Mutational analysis of a minibinder against a CI repressor domain-containing protein

The starting design is an 83-residue minibinder that cannot be placed on its target with any confidence. The target is a bacteriophage CI repressor N-terminal domain-containing protein from Pseudoalteromonadaceae, possibly represented here by a single domain.

Target sequence: MFKKQDKQLTAQQQHVKDVFRRVCLAYQLNNNAELERHLGLSTSFCTARINRASLPYEVIDQTCRETGISFDQLLYGTPVKQIDGNDLLVIKNGLIKSLLELKGGGFINKADTPDDIENLAKIQAASIEHELNLHWTKNKKDSA

Starting design: DDATASLLISVPLFETKDDTYFLRTRLRYNPDTQTLRAENRVVRINKKGEPEVVAEGSATLGDFLLSPGSLPPEFSAERKKRR

The predicted pose of the binder on its target:
């Protein structure tokens, strides 16, 4: 049995604590007590999950949906990729490319209004991500 | 400091006899959540030039930290007011 004041958290307990810290940041909250109130969780919910080394996947999922921060960033703390104005121009170009591909692919040739605009948005997002990844890969090769 | 960026792009989709359809996409960066989103609207414009939104949807493009600095002229900057 370990005394609280004599024990550091295990790596797994620290991981759960770090997840709650990132969730708090996502909601712009200062501490776990504020998070518990914000989400309607029981008092000491965060402490209990930390002590049990129990990853709060349900909280992470809710935070993703409500804030738009990715599951990987909340769960693993994956570093956020830094972008600048040139990257925004690449994003703009990727959007334009995706629109031309949608037009050429037949979604746009028909008289029907697209009923699944969400699918079009997903196609746009995939095309833009592809262009950014190509851009960042090219920059890595050029500096190597 | 935080930088908000927004860009609106409008691209023709197709025409019918009476109407012209556009896809209007807003790229929007939220510095609080560090997210870049594409917000889409299909707009139908009739012969009188009157627009009607007939469909809309959005997608998150990714999590990014936008560096402070010069925005390209195509993008609108928006300062977040906080006290």

All structures and binding outcomes below are predictions, with no experimental measurements behind them. Each design is made from, and compared with, the baseline, meaning the best design so far. Mutations are always in the binder, and target residues are marked as such.

The combination of L13F and E56G is predicted to impair binding. It adds an aromatic ring to the first strand and removes an acidic side chain from the fourth. Neither this design nor the baseline has a reliable placement, so contacts cannot explain the result.

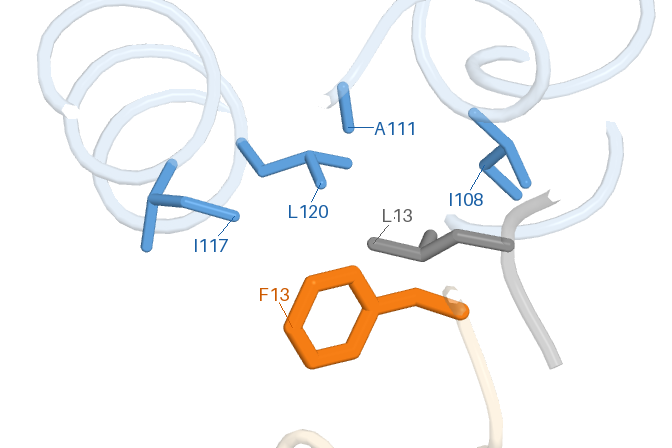
L13F near target Ile108, Ala111, Ile117 and Leu120, with the old side chain gray, the new one orange and target residues blue. These views use one predicted model apiece and draw its polar contacts as dashes; the description keeps to bonds found in a majority of the models.

D63N outperforms the starting design in silico and becomes the baseline. With a neutral amide replacing a carboxylate in this loop, the binder takes up a defined position, with Asn63 against target Ile69. Removing the charge may make the loop easier to bury.

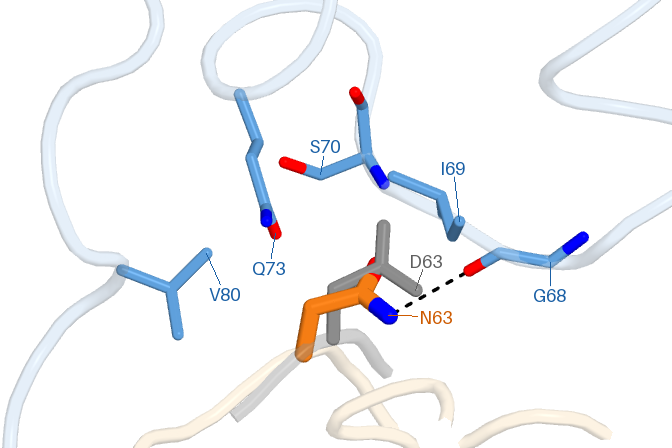
D63N with target Gly68, Ile69, Ser70, Gln73 and Val80.

L66G is computed to be strongly unfavorable. Leu66, in the fifth strand, rests against target Ile83 and Leu88, whereas the glycine variant has no dependable binding mode. Glycine probably both empties a hydrophobic contact and loosens the strand.

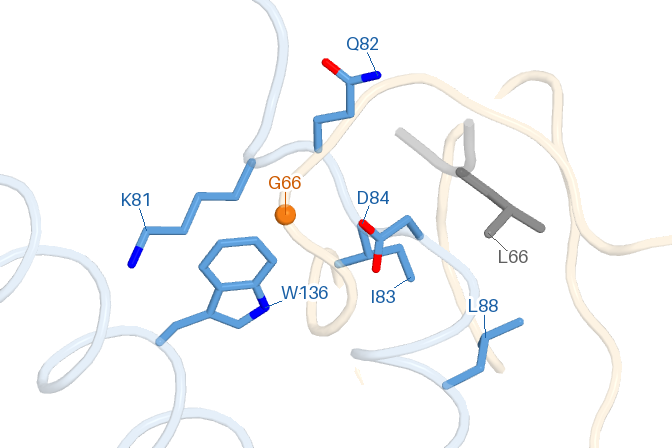
L66G laid onto the baseline pose, with target Ile83, Leu88 and Trp136.

A55I is expected to enhance affinity and is carried forward. Ala55, in the fourth strand, touches target Ile117, and isoleucine also reaches target Thr113. Its larger, β-branched side chain suits a strand and may cover this patch better. Other contacts shift too: binder Leu23 and Asn40 meet target Leu120, while binder Val42 leaves target Ile117.

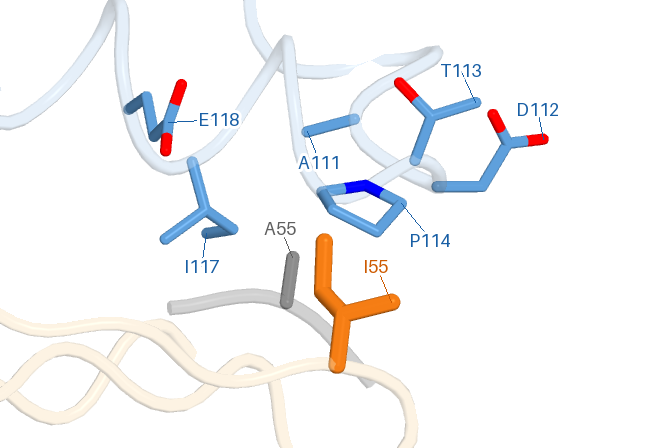
A55I with target Thr113, Pro114, Ile117 and Glu118.

With N40S and L65S together, predicted affinity is much lower. Asn40, in the third strand, lies against target Leu120 and hydrogen-bonds to target Gln124, but the shorter serine makes no lasting contact. In the fifth strand, Ser65 retains leucine's backbone hydrogen bonds to target Lys81 and Ile83 and its contact with target Gln82. This points toward position 40, although the pair does not isolate it.

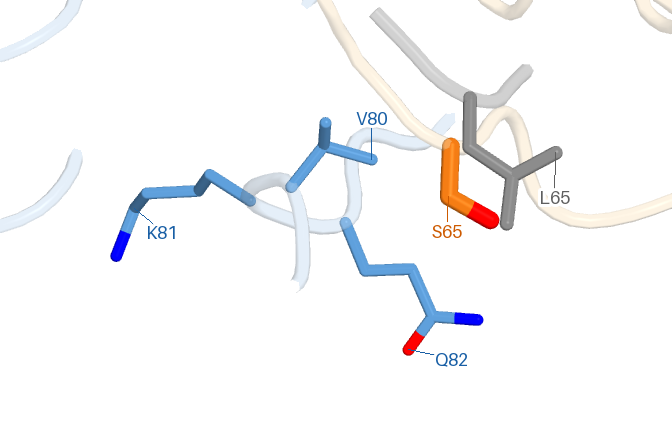
L65S with target Val80, Lys81 and Gln82.

L7D underperforms the baseline in silico. Leu7, in the first strand, leans on target Lys92. Aspartate forms a salt bridge with that lysine instead, but the binder shifts, separating its Leu23 from target Leu120 and breaking the hydrogen bond from its Thr25 to target Gln124. The charge pair apparently does not repay the lost packing.

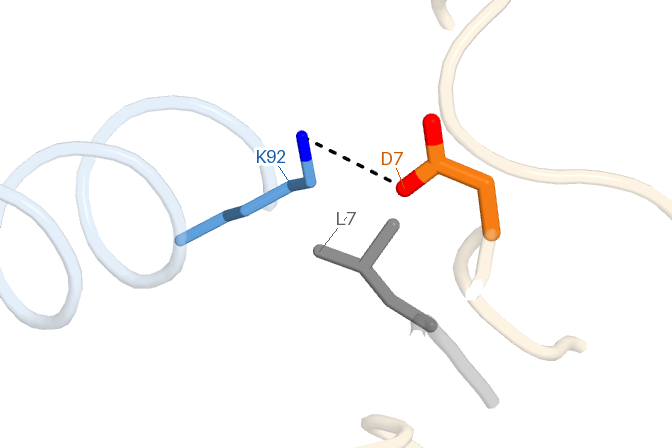
L7D with target Lys92.

S58V combined with L66A is predicted to impair binding severely. Ser58, in the fourth strand, has no persistent target partner, while Leu66 contacts target Ile83, Asp84 and Leu88. The variant can no longer be placed reliably. The resemblance to L66G suggests that position 66 needs bulk, though S58V may contribute.

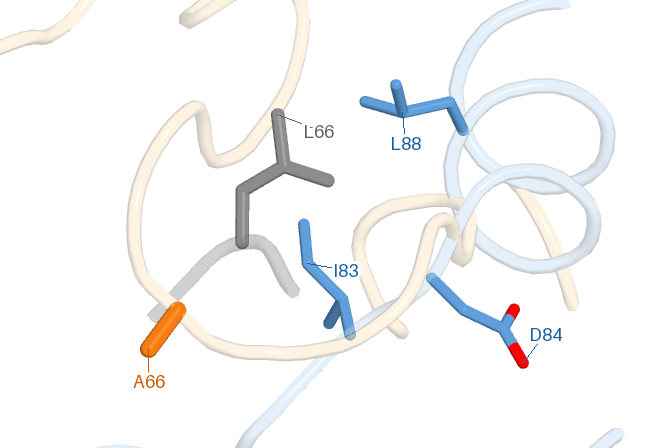
L66A laid onto the baseline pose, with target Ile83, Asp84 and Leu88.

Pairing F14Y with L65S leaves predicted affinity about the same, and neither is kept. Tyr14, in the first strand, meets target Ile108 and Asn109 just as phenylalanine does. Ser65 loses contact with target Gln82 but preserves the backbone hydrogen bonds, which need no particular side chain. Unless tyrosine masks a loss, this implicates N40S in the earlier pair.

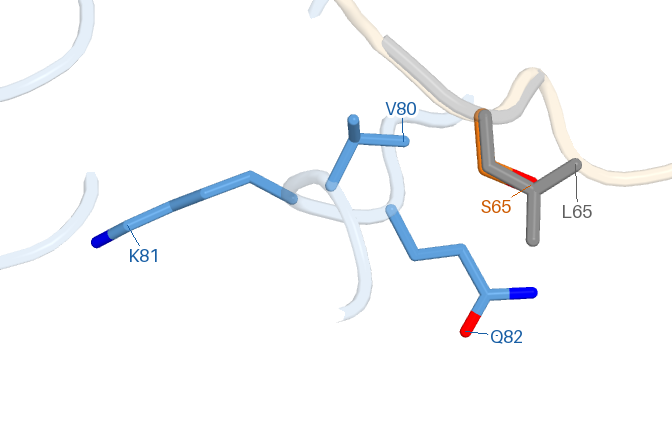
L65S beside target Val80, Lys81 and Gln82.

L36P is expected to reduce affinity sharply. Leu36, in the third strand, contacts target Ile91, and with proline the binding mode becomes uncertain. Proline lacks a backbone amide hydrogen and fits poorly within a sheet, so the damage may extend to the fold itself.

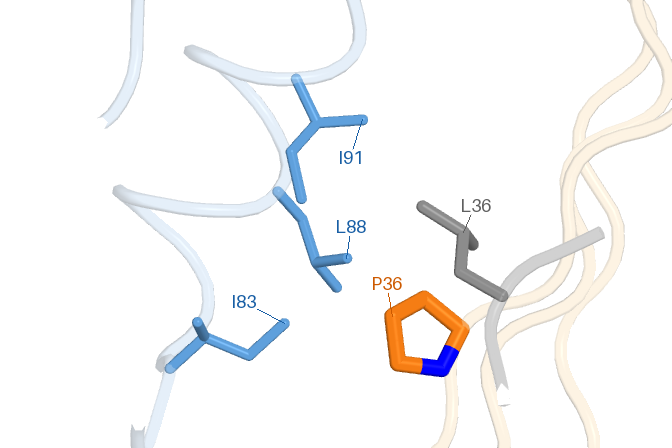
L36P laid onto the baseline pose, with target Ile83, Leu88 and Ile91.

N40L is predicted to improve binding and joins the baseline. Leucine gives up the hydrogen bond to target Gln124, keeps the contact with target Leu120, and adds target Leu102, Ile117 and Ala121. Among other adjustments, binder Ile9 gains target Leu99. Filling this nonpolar pocket seems to matter more than the hydrogen bond, consistent with the poor showing of the design carrying the small, polar Ser40.

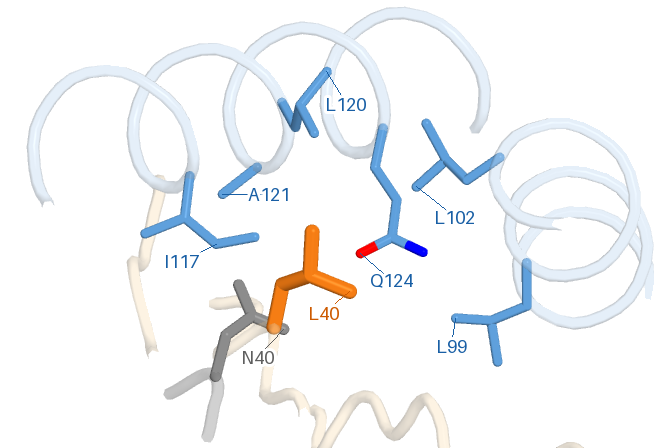
N40L with target Leu102, Ile117, Leu120, Ala121 and Gln124.

The I9E and G57N pair is computed to be highly unfavorable. Ile9, in the first strand, sits among target Leu95, Ile96 and Leu99, while Gly57, in the fourth, only grazes target Ile117, Glu118 and Ala121. No trustworthy placement survives the change. A charge on the hydrophobic patch, crowding where glycine allowed a close approach, or both could be responsible.

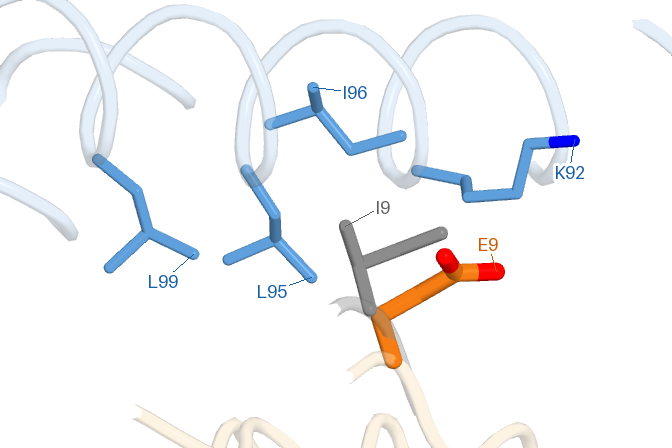
I9E with target Lys92, Leu95, Ile96 and Leu99.

A38L performs on a par with the baseline in silico and is not retained. Ala38, in the third strand, scarcely reaches target Gln124, whereas leucine lies against target Ala121, Gln124 and Ala125. Binder Leu61 also picks up target Ile91 and Glu129. The contacts do not explain why this extra packing brings no benefit.

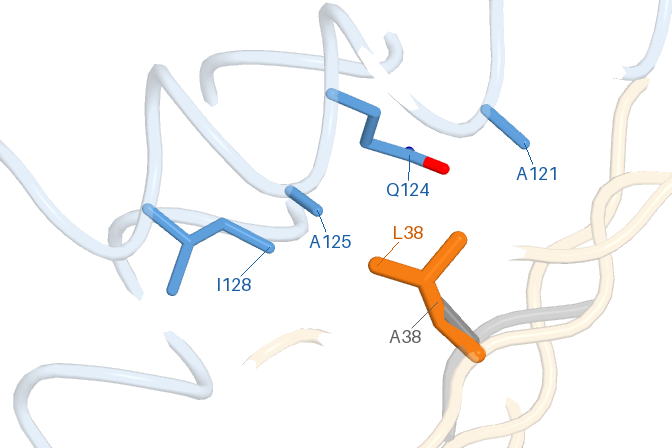
A38L with target Ala121, Gln124, Ala125 and Ile128.

Predicted affinity is far lower with L27K. Leu27, in the second strand, contacts target Leu95, and the lysine variant finds no well-defined position. Burying a charged amine against this nonpolar helix face is a likely cost.

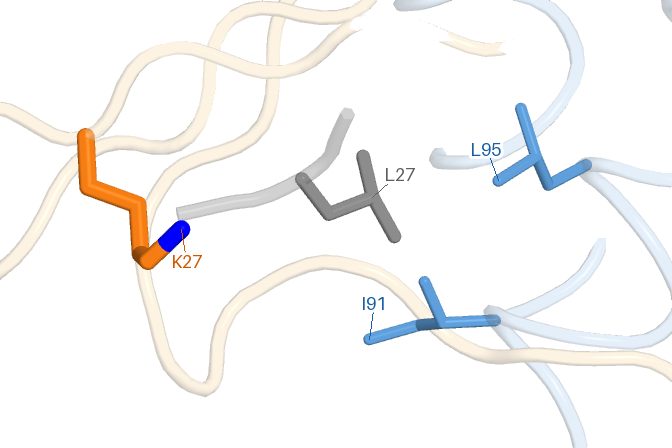
L27K laid onto the baseline pose, with target Ile91 and Leu95.

Together, L61F and S67L are expected to enhance affinity, and both are carried forward. Phe61, in the fourth strand, keeps leucine's contacts with target Ala125 and Ile128 and extends to target Glu129. At loop position 67, leucine forfeits serine's side-chain hydrogen bonds to target Gln82 and Ile83 and its contact with target Asp84. It instead packs against target Gln82 and Ile83, with the backbone pairing intact. Binder Asn63 also gains contact with target Val80 and hydrogen bonds to the backbone of target Thr78 and Lys81. Either mutation, or this closer fit of the binder's Asn63 loop, could underlie the gain.

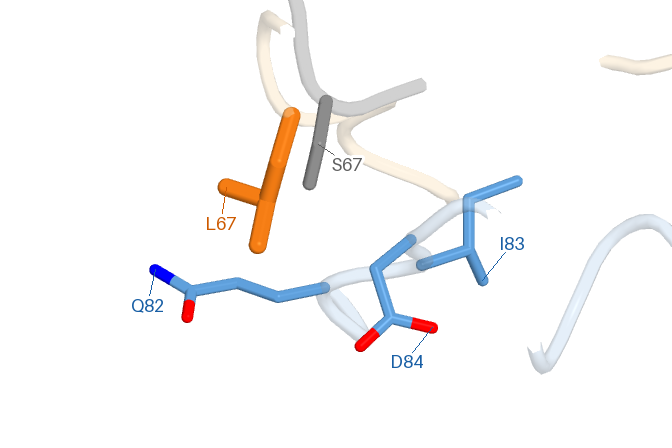
S67L with target Gln82, Ile83 and Asp84.

L67M is computed to be roughly neutral, so leucine stays. Methionine stops packing against target Ile83 but keeps the backbone hydrogen bond to it and the contact with target Gln82. Those shared features appear sufficient here.

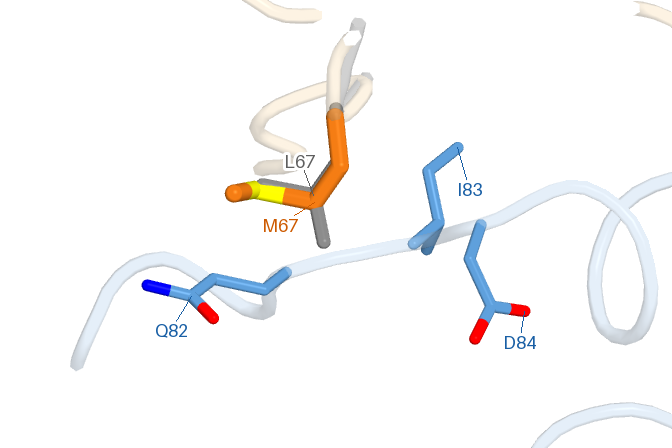
L67M with target Gln82, Ile83 and Asp84.

T60I makes little difference to predicted affinity and is not adopted. The backbone of Thr60, in the fourth strand, hydrogen-bonds to target Gln28, while Ile60 has no stable partner. Binder Ser58 also loses its backbone hydrogen bond to target Glu118, and binder Leu67 its packing against target Ile83, suggesting that these interactions contribute little.

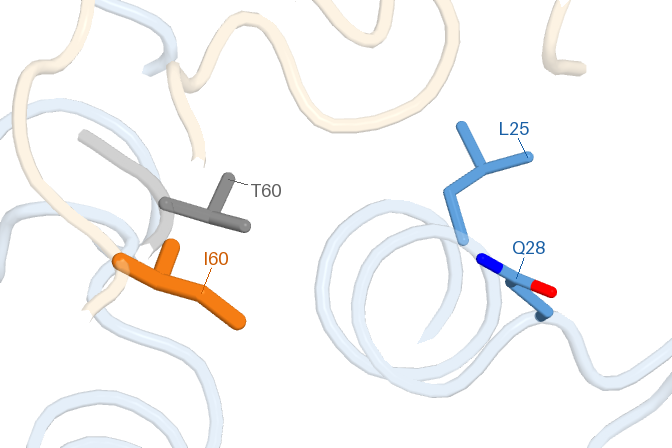
T60I with target Leu25 and Gln28.

The best design overall carries N40L, A55I, L61F, D63N and S67L. It far outperforms the starting design in silico, and its interface is predicted with confidence.

Final design: DDATASLLISVPLFETKDDTYFLRTRLRYNPDTQTLRAELRVVRINKKGEPEVVIEGSATFGNFLLLPGSLPPEFSAERKKRR

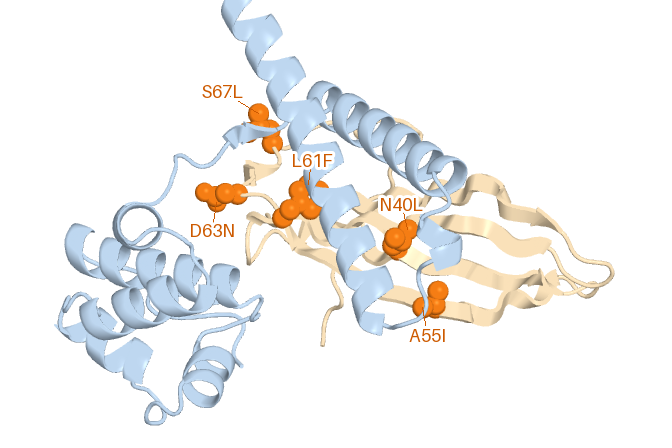
The final complex, with the target pale blue, the binder pale orange and side chains that differ from the start as orange spheres.

The predictions favor a binder that lays hydrophobic strand residues across the target's helices. Binder Leu7 and Ile9 cover target Lys92, Leu95, Ile96 and Leu99. Binder Leu40 fills the pocket around target Leu102 and Leu120, and binder Ile55 covers target Ile117. The binder's aromatic Phe61 and Phe64 continue along the helix bearing target Ile128, Leu132 and Trp136, although their individual contributions are not isolated. The predictions also favor backbone pairing of binder residues 63, 65 and 67 with the target strand from Lys81 to Ile83, supported by a neutral asparagine at 63 and a full-sized leucine at 66.

Binder positions 14, 38, 60, 65 and 67 appear tolerant of the alternatives tried. The changes to avoid are charges at 7 and 27, proline at 36 and a shortened side chain at 66. On the weaker evidence of paired mutations, a charge at 9 and a small polar residue at 40 are also predicted to be unfavorable.